# Designing an antibody Fv against a Klebsiella transposase

Target, a Klebsiella transposase (possibly a single domain): MKHNDFKRLVMQEMANGAVRFKVVCIDKEISLCWTNAQGFLCNSILYTVKRSRMSQCERRRLQMYRLWLKNEIP

Starting Fv, numbered sequentially along each chain: VH: EVQLQQSGAELVRAGSSVKMSCKASGYSFRRYLMNWVKQRPGQGLEWIGYIFPAWDTTKYNEKFKGKTTLTVDKSSSTAYMQLRSLTSEDSAVYFCARTDNGNRANSFAYWGQGTTLTVSS VL: DIQMTQTTSSLSASLGDRVTISCRASQDIKNYLNWYQQKPDGTVSLLIYYADKLQSGVPSRFSGSGSGTDYSLTISNLEQEDIATYFCQQTNQVLLTFGGGTKLEIK

Backbone model:
Amino acid sequence: MKHNDFKRLVMQEMANGAVRFKVVCIDKEISLCWTNAQGFLCNSILYTVKRSRMSQCERRRLQMYRLWLKNEIP
Amino acid sequence: EVQLQQSGAELVRAGSSVKMSCKASGYSFRRYLMNWVKQRPGQGLEWIGYIFPAWDTTKYNEKFKGKTTLTVDKSSSTAYMQLRSLTSEDSAVYFCARTDNGNRANSFAYWGQGTTLTVSS
Amino acid sequence: DIQMTQTTSSLSASLGDRVTISCRASQDIKNYLNWYQQKPDGTVSLLIYYADKLQSGVPSRFSGSGSGTDYSLTISNLEQEDIATYFCQQTNQVLLTFGGGTKLEIK
């Protein structure tokens, strides 16, 4: 998922009442997770880690998603 | 190709415990909520709760909080429901069902075949 | 808590009939209303989601309607395979709740 698509998804779900956004690793899939207005836990894949260990590029990408959430979402 | 295969029928004594299983295939098990539903003979459907396999996070219908424990085994893509202190009121068919995530109506698009539990005195 | 009521517990109809099954919520559920079919063998499947959206693979003779607190499932041109019990479900908020079911039988 490109960074602009990620921002759009977060802003859209926030407008619909979603809360508790975070970026986590599920298996090798770096994922956005949130709770929707109805109380369901939801997730969407941002990108997949290619190898058993995250590359420096992949770690920087993860930090970018997390930083944006921290700065833009209460 | 999404399939939920539940364990076989159980006949157990009152006062004991039982643990039934729901084996999932054809999708990313960790990413979807797994629900459990109770149906007593000739009665409607009652939501027990769900578990999110990625985090082992549970939410229970308050009516079932002291009765049930929901768990998962991520390595085998299997969800479990344990019922304790069994009484005749626990005799029912139990279903597992997966919630669709995202923009869907949080509907249960995929159901297991059900597990019949009979509690004898 | 949101209570879901299906006042008709049993309904008899003839093949080819148009059948309507009603479901009422105790409060506005904002179209977060699903319909399920349980066949006589116990198999449960999703028919309609979000009040009026037809699930993939479900025949077009099934339709849903309603809003607010009042919802309906309609089966046009009833077929033998439609003999089942039909449940509504609200997903507007957790605690999820189902209607009591409406058993459909052939005359």

All structures and binding outcomes here are computed predictions, with no experiment behind them.

## The CDRs around target Phe40 and Asn43

The first candidate adds VH Y50R, VL Y32S and VL V94I to the starting design, which serves as the template, or best design so far. Its predicted binding outlook is strongly negative. In the template, VH Tyr50 hydrogen-bonds to the target Gly39 backbone, VL Tyr32 rests against target Gln38, and VL Val94 lies along target Gln38 to Phe40. The candidate cannot be placed reliably, so no single edit can be blamed.

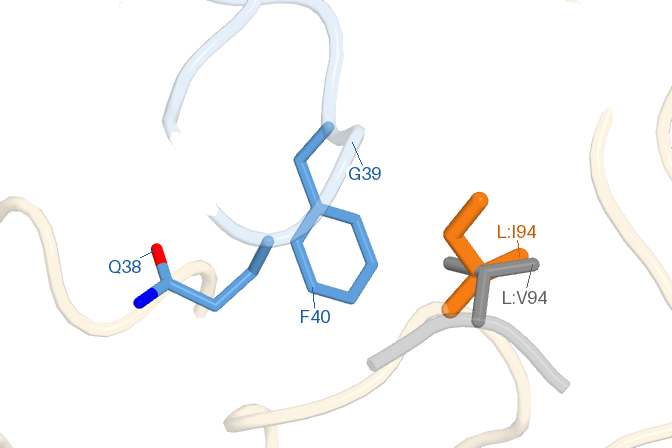
VL V94I near target Gln38, Gly39 and Phe40, with the old side chain gray, the new one orange and target residues blue. Throughout, dashed lines are the polar contacts of just the one model drawn; the discussion ignores those that don't recur across predictions.

Per the model, binding after VH R30L, L33D, T99E and A105G moves sharply downward, again with no dependable pose. VH Arg30 gives up a salt bridge to target Asp27, while VH Ala105 had no steady contact. VH Leu33 and Thr99 both met target Phe40, and two carboxylates beside that greasy ring are plausibly costly to bury.

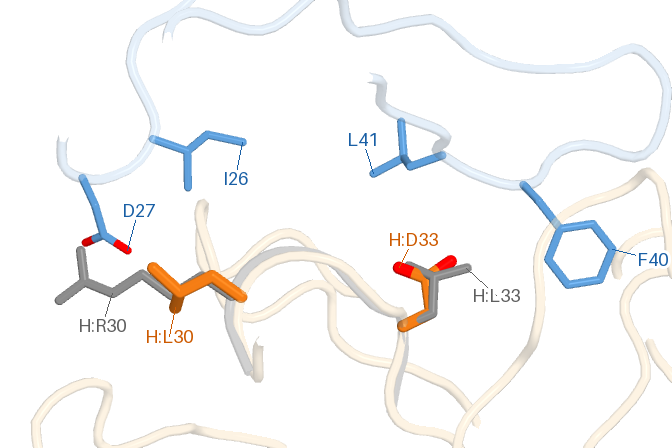
VH L33D and R30L, laid onto the template's pose, near target Ile26, Asp27, Phe40 and Leu41.

According to the structural model, VH R31M with F52L decreases binding. The template's VH Arg31 forms a salt bridge with target Glu29 and hydrogen bonds with target Ser31 and Asn43, while VH Phe52 covers target Leu41. Methionine cannot supply those side-chain bonds and leucine offers less surface, though the pose is too uncertain to show what matters.

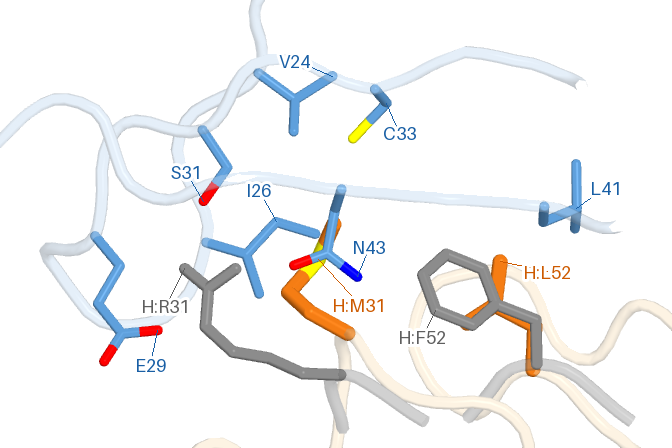
VH R31M and F52L near target Ile26, Glu29, Ser31, Leu41 and Asn43.

Modeled next are VH R30L, L33N, D100L and G102P, which appear to enhance binding and become the template. VH Leu30 trades the salt bridge for close contact with target Ile26 and Asp27, and VH Leu100 makes no steady contact. VH Asn33 leaves target Phe40 to hydrogen-bond with the target Leu41 backbone, while VH Pro102 pairs backbone to backbone with target Asn43.

Around target Phe40, VH Tyr50 and Ala105 move in as VH Thr99 and VL Val94 fall back, and VH Asn103 reaches target Trp34. A strand's exposed backbone offers hydrogen-bonding partners, and satisfying them may explain the gain.

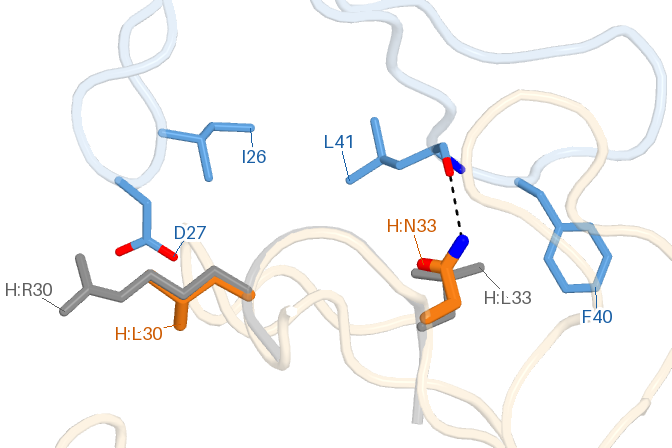
VH R30L and L33N near target Ile26, Asp27, Phe40 and Leu41.

For VH L30F, N33T and N35S with VL Q93L, the predicted binding outlook is negative. VH Phe30 keeps target Asp27 but loses Ile26, and VH Thr33, perhaps too short, no longer bonds to the target Leu41 backbone. VH Ser35 drops a faint contact with target Phe40, and VL Leu93 only grazes target Gln38, as the glutamine did.

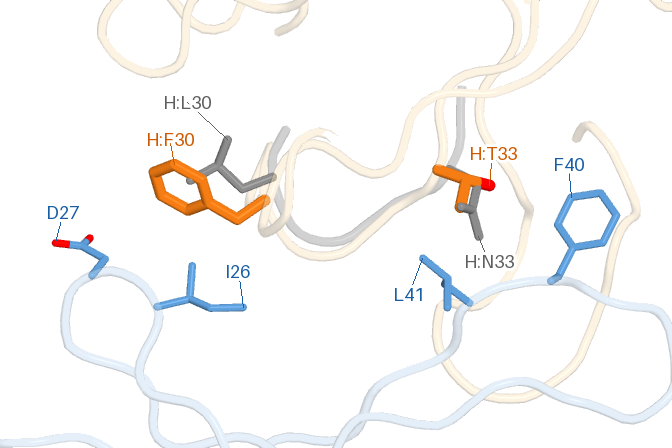
VH L30F and N33T near target Ile26, Asp27, Phe40 and Leu41.

Per the model, binding moves downward after VH N33L and P102G, which restore two starting residues. VH Leu33 returns to target Phe40 and VH Gly102 merely brushes target Cys42, so the bonds to the target Leu41 and Asn43 backbones disappear. With VH Leu30 and Leu100 still present, this suggests that position 33, position 102 or both contributed to the earlier gain.

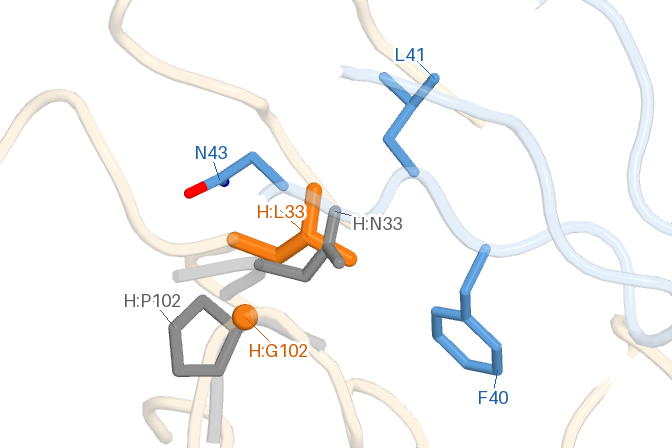
VH P102G and N33L near target Phe40, Leu41 and Asn43.

## CDR-H3 and the light-chain edge

According to the structural model, VH N103T with VL V94L increases binding, and both edits join the template. VH Thr103 sits against target Trp34, as the asparagine did. VL Val94 had been only skimming target Gln38 and Phe40, whereas leucine settles onto target Gly39 and Phe40. Its longer reach may fill a gap, although the two edits are not tested apart.

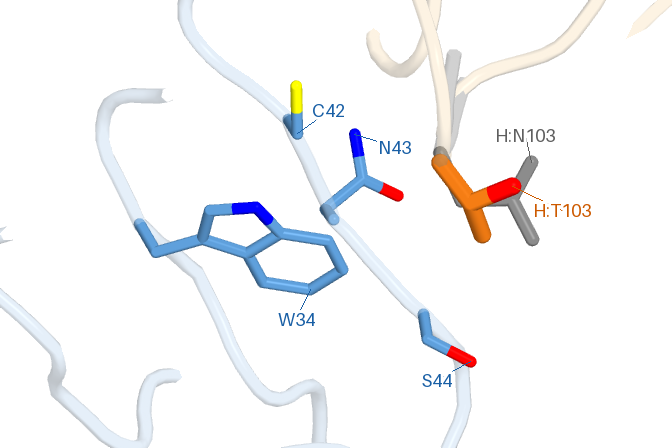
VH N103T near target Trp34, Cys42, Asn43 and Ser44.

Modeled together, VH Y50F, VL T91I and VL L96N appear to leave binding about the same, so the template stays. Lacking the hydroxyl, VH Phe50 loses the bond to target Gly39 but contacts target Phe40 and Leu41. VL Ile91 remains marginal at target Gln38, and VL Asn96 loosens from target Phe40. VL Leu94 gains a backbone bond to target Gln38, so gains and losses may cancel.

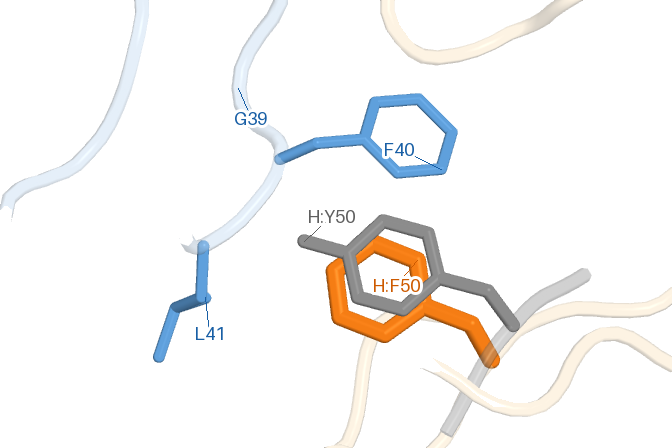
VH Y50F near target Gly39, Phe40 and Leu41.

For VH N35W, R104M and N106L, the predicted binding outlook is negative. VH Trp35 makes fuller contact with target Phe40, and position 104 stays clear of the target. VH Leu106 lies against target Gln38 and Phe40 but cannot make the asparagine's hydrogen bonds to target Asn36 and Gln38. VL Tyr32 also loses target Gln38, and VL Leu94 loses target Gly39. Added bulk seems a poor exchange for this polar fit.

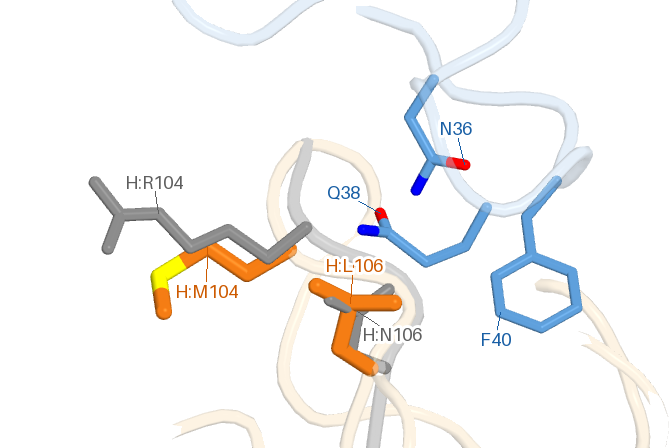
VH N106L and R104M near target Asn36, Gln38 and Phe40.

## VH position 31 and the loops along the target strands

Per the model, binding after VH R31K and VL L94I moves downward. Lysine keeps the salt bridge to target Glu29 and the bonds to target Ser31 and Asn43, while its nonpolar contact shifts from target Ile45 to Ile26. VL Ile94 holds target Gly39 but loses Phe40, although VH Asn106 gains that ring and VH Phe52 gains target Ile26. Side-chain shape may matter at either edited site, even with charge and greasiness conserved.

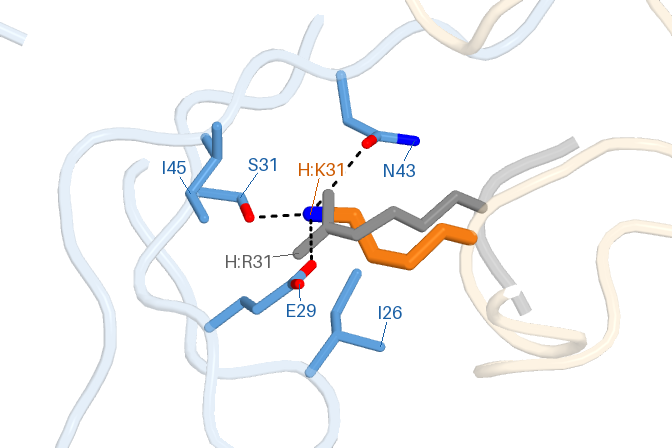
VH R31K near target Ile26, Glu29, Ser31, Asn43 and Ile45.

According to the structural model, VH R31Y with VL L96I greatly decreases binding. VH Tyr31 keeps the backbone bond to target Asn43 and adds one to the target Ile26 backbone. However, it loses the salt bridge to target Glu29 and the side-chain bonds to target Ser31 and Asn43. VL Ile96 still meets target Phe40, so the broken polar network is the likelier cause.

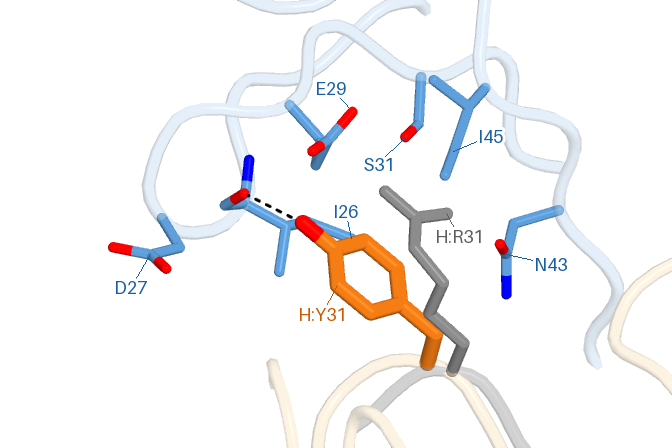
VH R31Y near target Ile26, Glu29, Ser31, Asn43 and Ile45.

Modeled here are VH T103S and A105V, which appear to impair binding. VH Ser103 still meets target Trp34 and VH Val105 still meets target Phe40, like the residues they replace. The contacts do not explain this result.

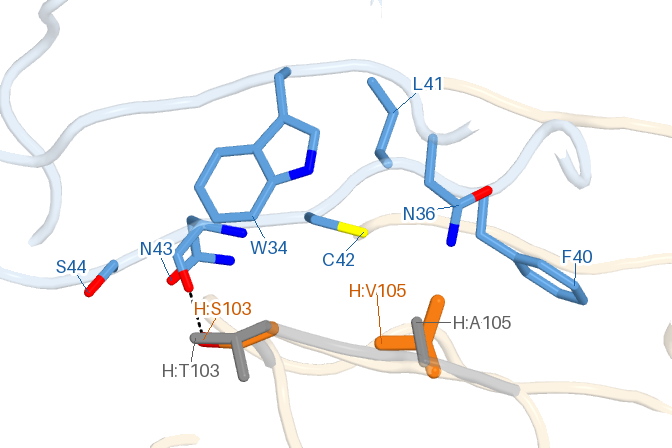
VH T103S and A105V near target Trp34, Asn36 and Phe40.

For VH Y50R with VL Y32F, the predicted binding outlook is negative. VL Phe32 preserves the contact with target Gln38, but VH Arg50 loses both the bond to target Gly39 and the contact with target Phe40. VH Thr57 slips from target Leu41 and VL Leu94 from target Phe40, though VH Asn106 gains that ring. Since phenylalanine was tolerated at VH position 50, this site probably suits an aromatic ring better than a charge.

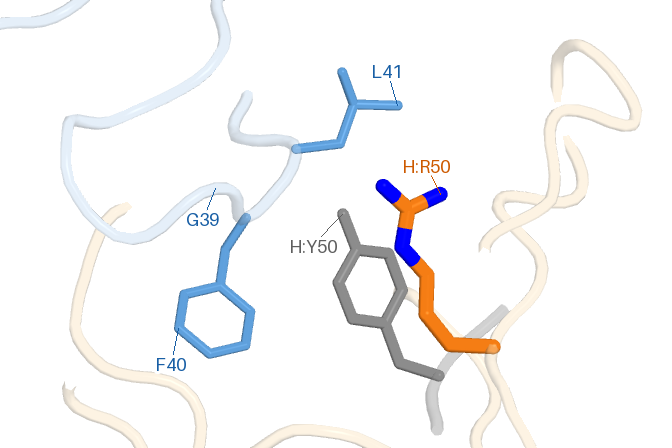
VH Y50R near target Gly39, Phe40 and Leu41.

Per the model, binding after VH L30F, R31H and A105G moves downward. This time VH Phe30 retains both target Ile26 and Asp27. VH His31 touches target Glu29 and keeps the backbone bond to target Asn43, but loses the salt bridge and side-chain hydrogen bonds. VH Gly105 hardly reaches target Phe40, and VH Asn106 gains that ring while losing its bond to target Gln38. Lost polar pairing again offers a plausible explanation.

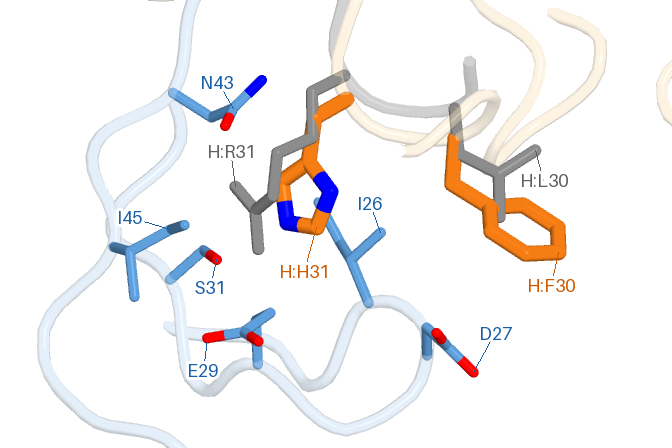
VH R31H and L30F near target Ile26, Asp27, Glu29, Ser31 and Asn43.

According to the structural model, VH P102T with T103L leaves binding essentially unaffected, and the template is kept. VH Thr102 preserves the backbone pairing with target Asn43 and adds a side-chain bond to that backbone. VH Leu103 stays on target Trp34, and VH Arg104 gains a salt bridge to target Glu13. The additions bring no clear benefit, but the pairing evidently does not require proline.

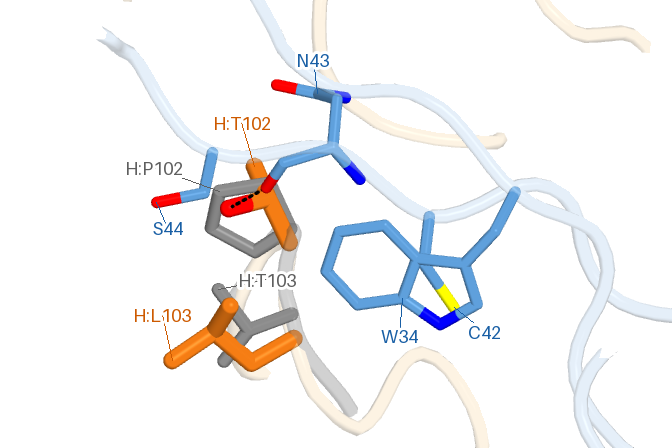
VH T103L and P102T near target Trp34, Cys42, Asn43 and Ser44.

## CDR-H2 and CDR-L3

Modeled next are VH W55L and R104N, which appear to enhance binding and enter the template. VH Trp55 spanned target Lys22, Val24, Cys33 and Leu41, whereas leucine only brushes Lys22 and Val24. VH Asn104, like the arginine, has no steady contact. Elsewhere, VH Tyr50 gains a bond to the target Leu41 backbone, VH Phe52 reaches target Cys33, and VH Asn106 meets target Phe40. Removing the bulky indole may let its neighbors seat more closely.

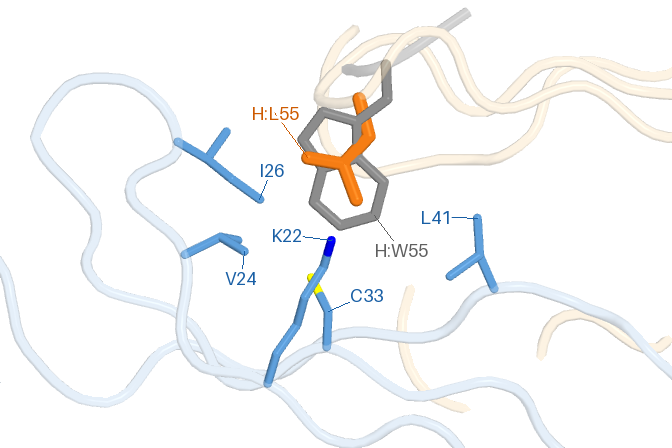
VH W55L near target Lys22, Val24, Ile26, Cys33 and Leu41.

For VH T57D with VL L95P and L96A, the predicted binding outlook is positive, and this candidate becomes the template. VH Asp57 keeps the threonine's contact with target Leu41 and adds a salt bridge to target Arg20. VL position 95 makes no steady contact before or after, and VL Ala96 gives up target Phe40. The new charge pair is the most visible explanation, although proline may also help shape CDR-L3.

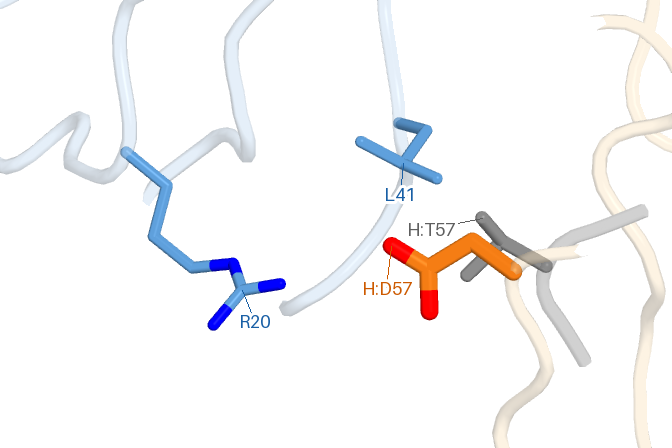
VH T57D near target Arg20 and Leu41.

## The interface as a whole

That last template is the best design, with a confidently modeled interface and predicted binding far better than at the start. It carries VH R30L, L33N, W55L, T57D, D100L, G102P, N103T and R104N, plus VL V94L, L95P and L96A.

Final sequence: VH: EVQLQQSGAELVRAGSSVKMSCKASGYSFLRYNMNWVKQRPGQGLEWIGYIFPALDDTKYNEKFKGKTTLTVDKSSSTAYMQLRSLTSEDSAVYFCARTLNPTNANSFAYWGQGTTLTVSS VL: DIQMTQTTSSLSASLGDRVTISCRASQDIKNYLNWYQQKPDGTVSLLIYYADKLQSGVPSRFSGSGSGTDYSLTISNLEQEDIATYFCQQTNQLPATFGGGTKLEIK

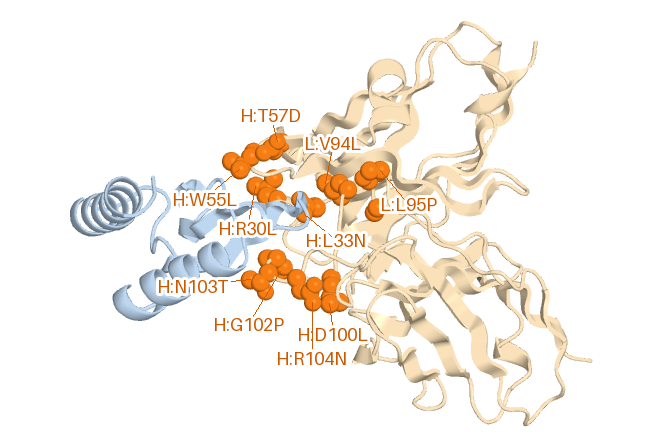
The final complex, with the target pale blue, the binder pale orange and side chains that differ from the start as orange spheres.

The predictions favor a binder that surrounds target Phe40 with uncharged side chains while hydrogen-bonding to the neighboring backbone. VH Tyr50, Ala105, Asn106 and Phe108, with VL Thr91 and Leu94, enclose the ring. VH Asn33 and Tyr50 bond to the target Leu41 backbone, Tyr50 also to target Gly39, and the backbone of VH position 102, as proline or threonine, pairs with target Asn43. Because edits always came in groups, each residue's share remains an inference.

Around this center, the predictions favor matched polar partners: VH Arg31 for target Glu29 and Asn43, VH Asp57 for target Arg20, and VH Asn106 for target Asn36 and Gln38. Moderately sized nonpolar residues suit the rest, with VH Leu30 and Ala54 on target Ile26, VH Leu55 on Val24, and VH Phe52 on Cys33 and Leu41.

They disfavor charges beside target Phe40, at VH positions 33, 50 and 99, and extra bulk or grease in place of hydrogen bonds. Every candidate that replaces VH Arg31, even with lysine, is predicted to bind less well, so keeping it is the safer choice.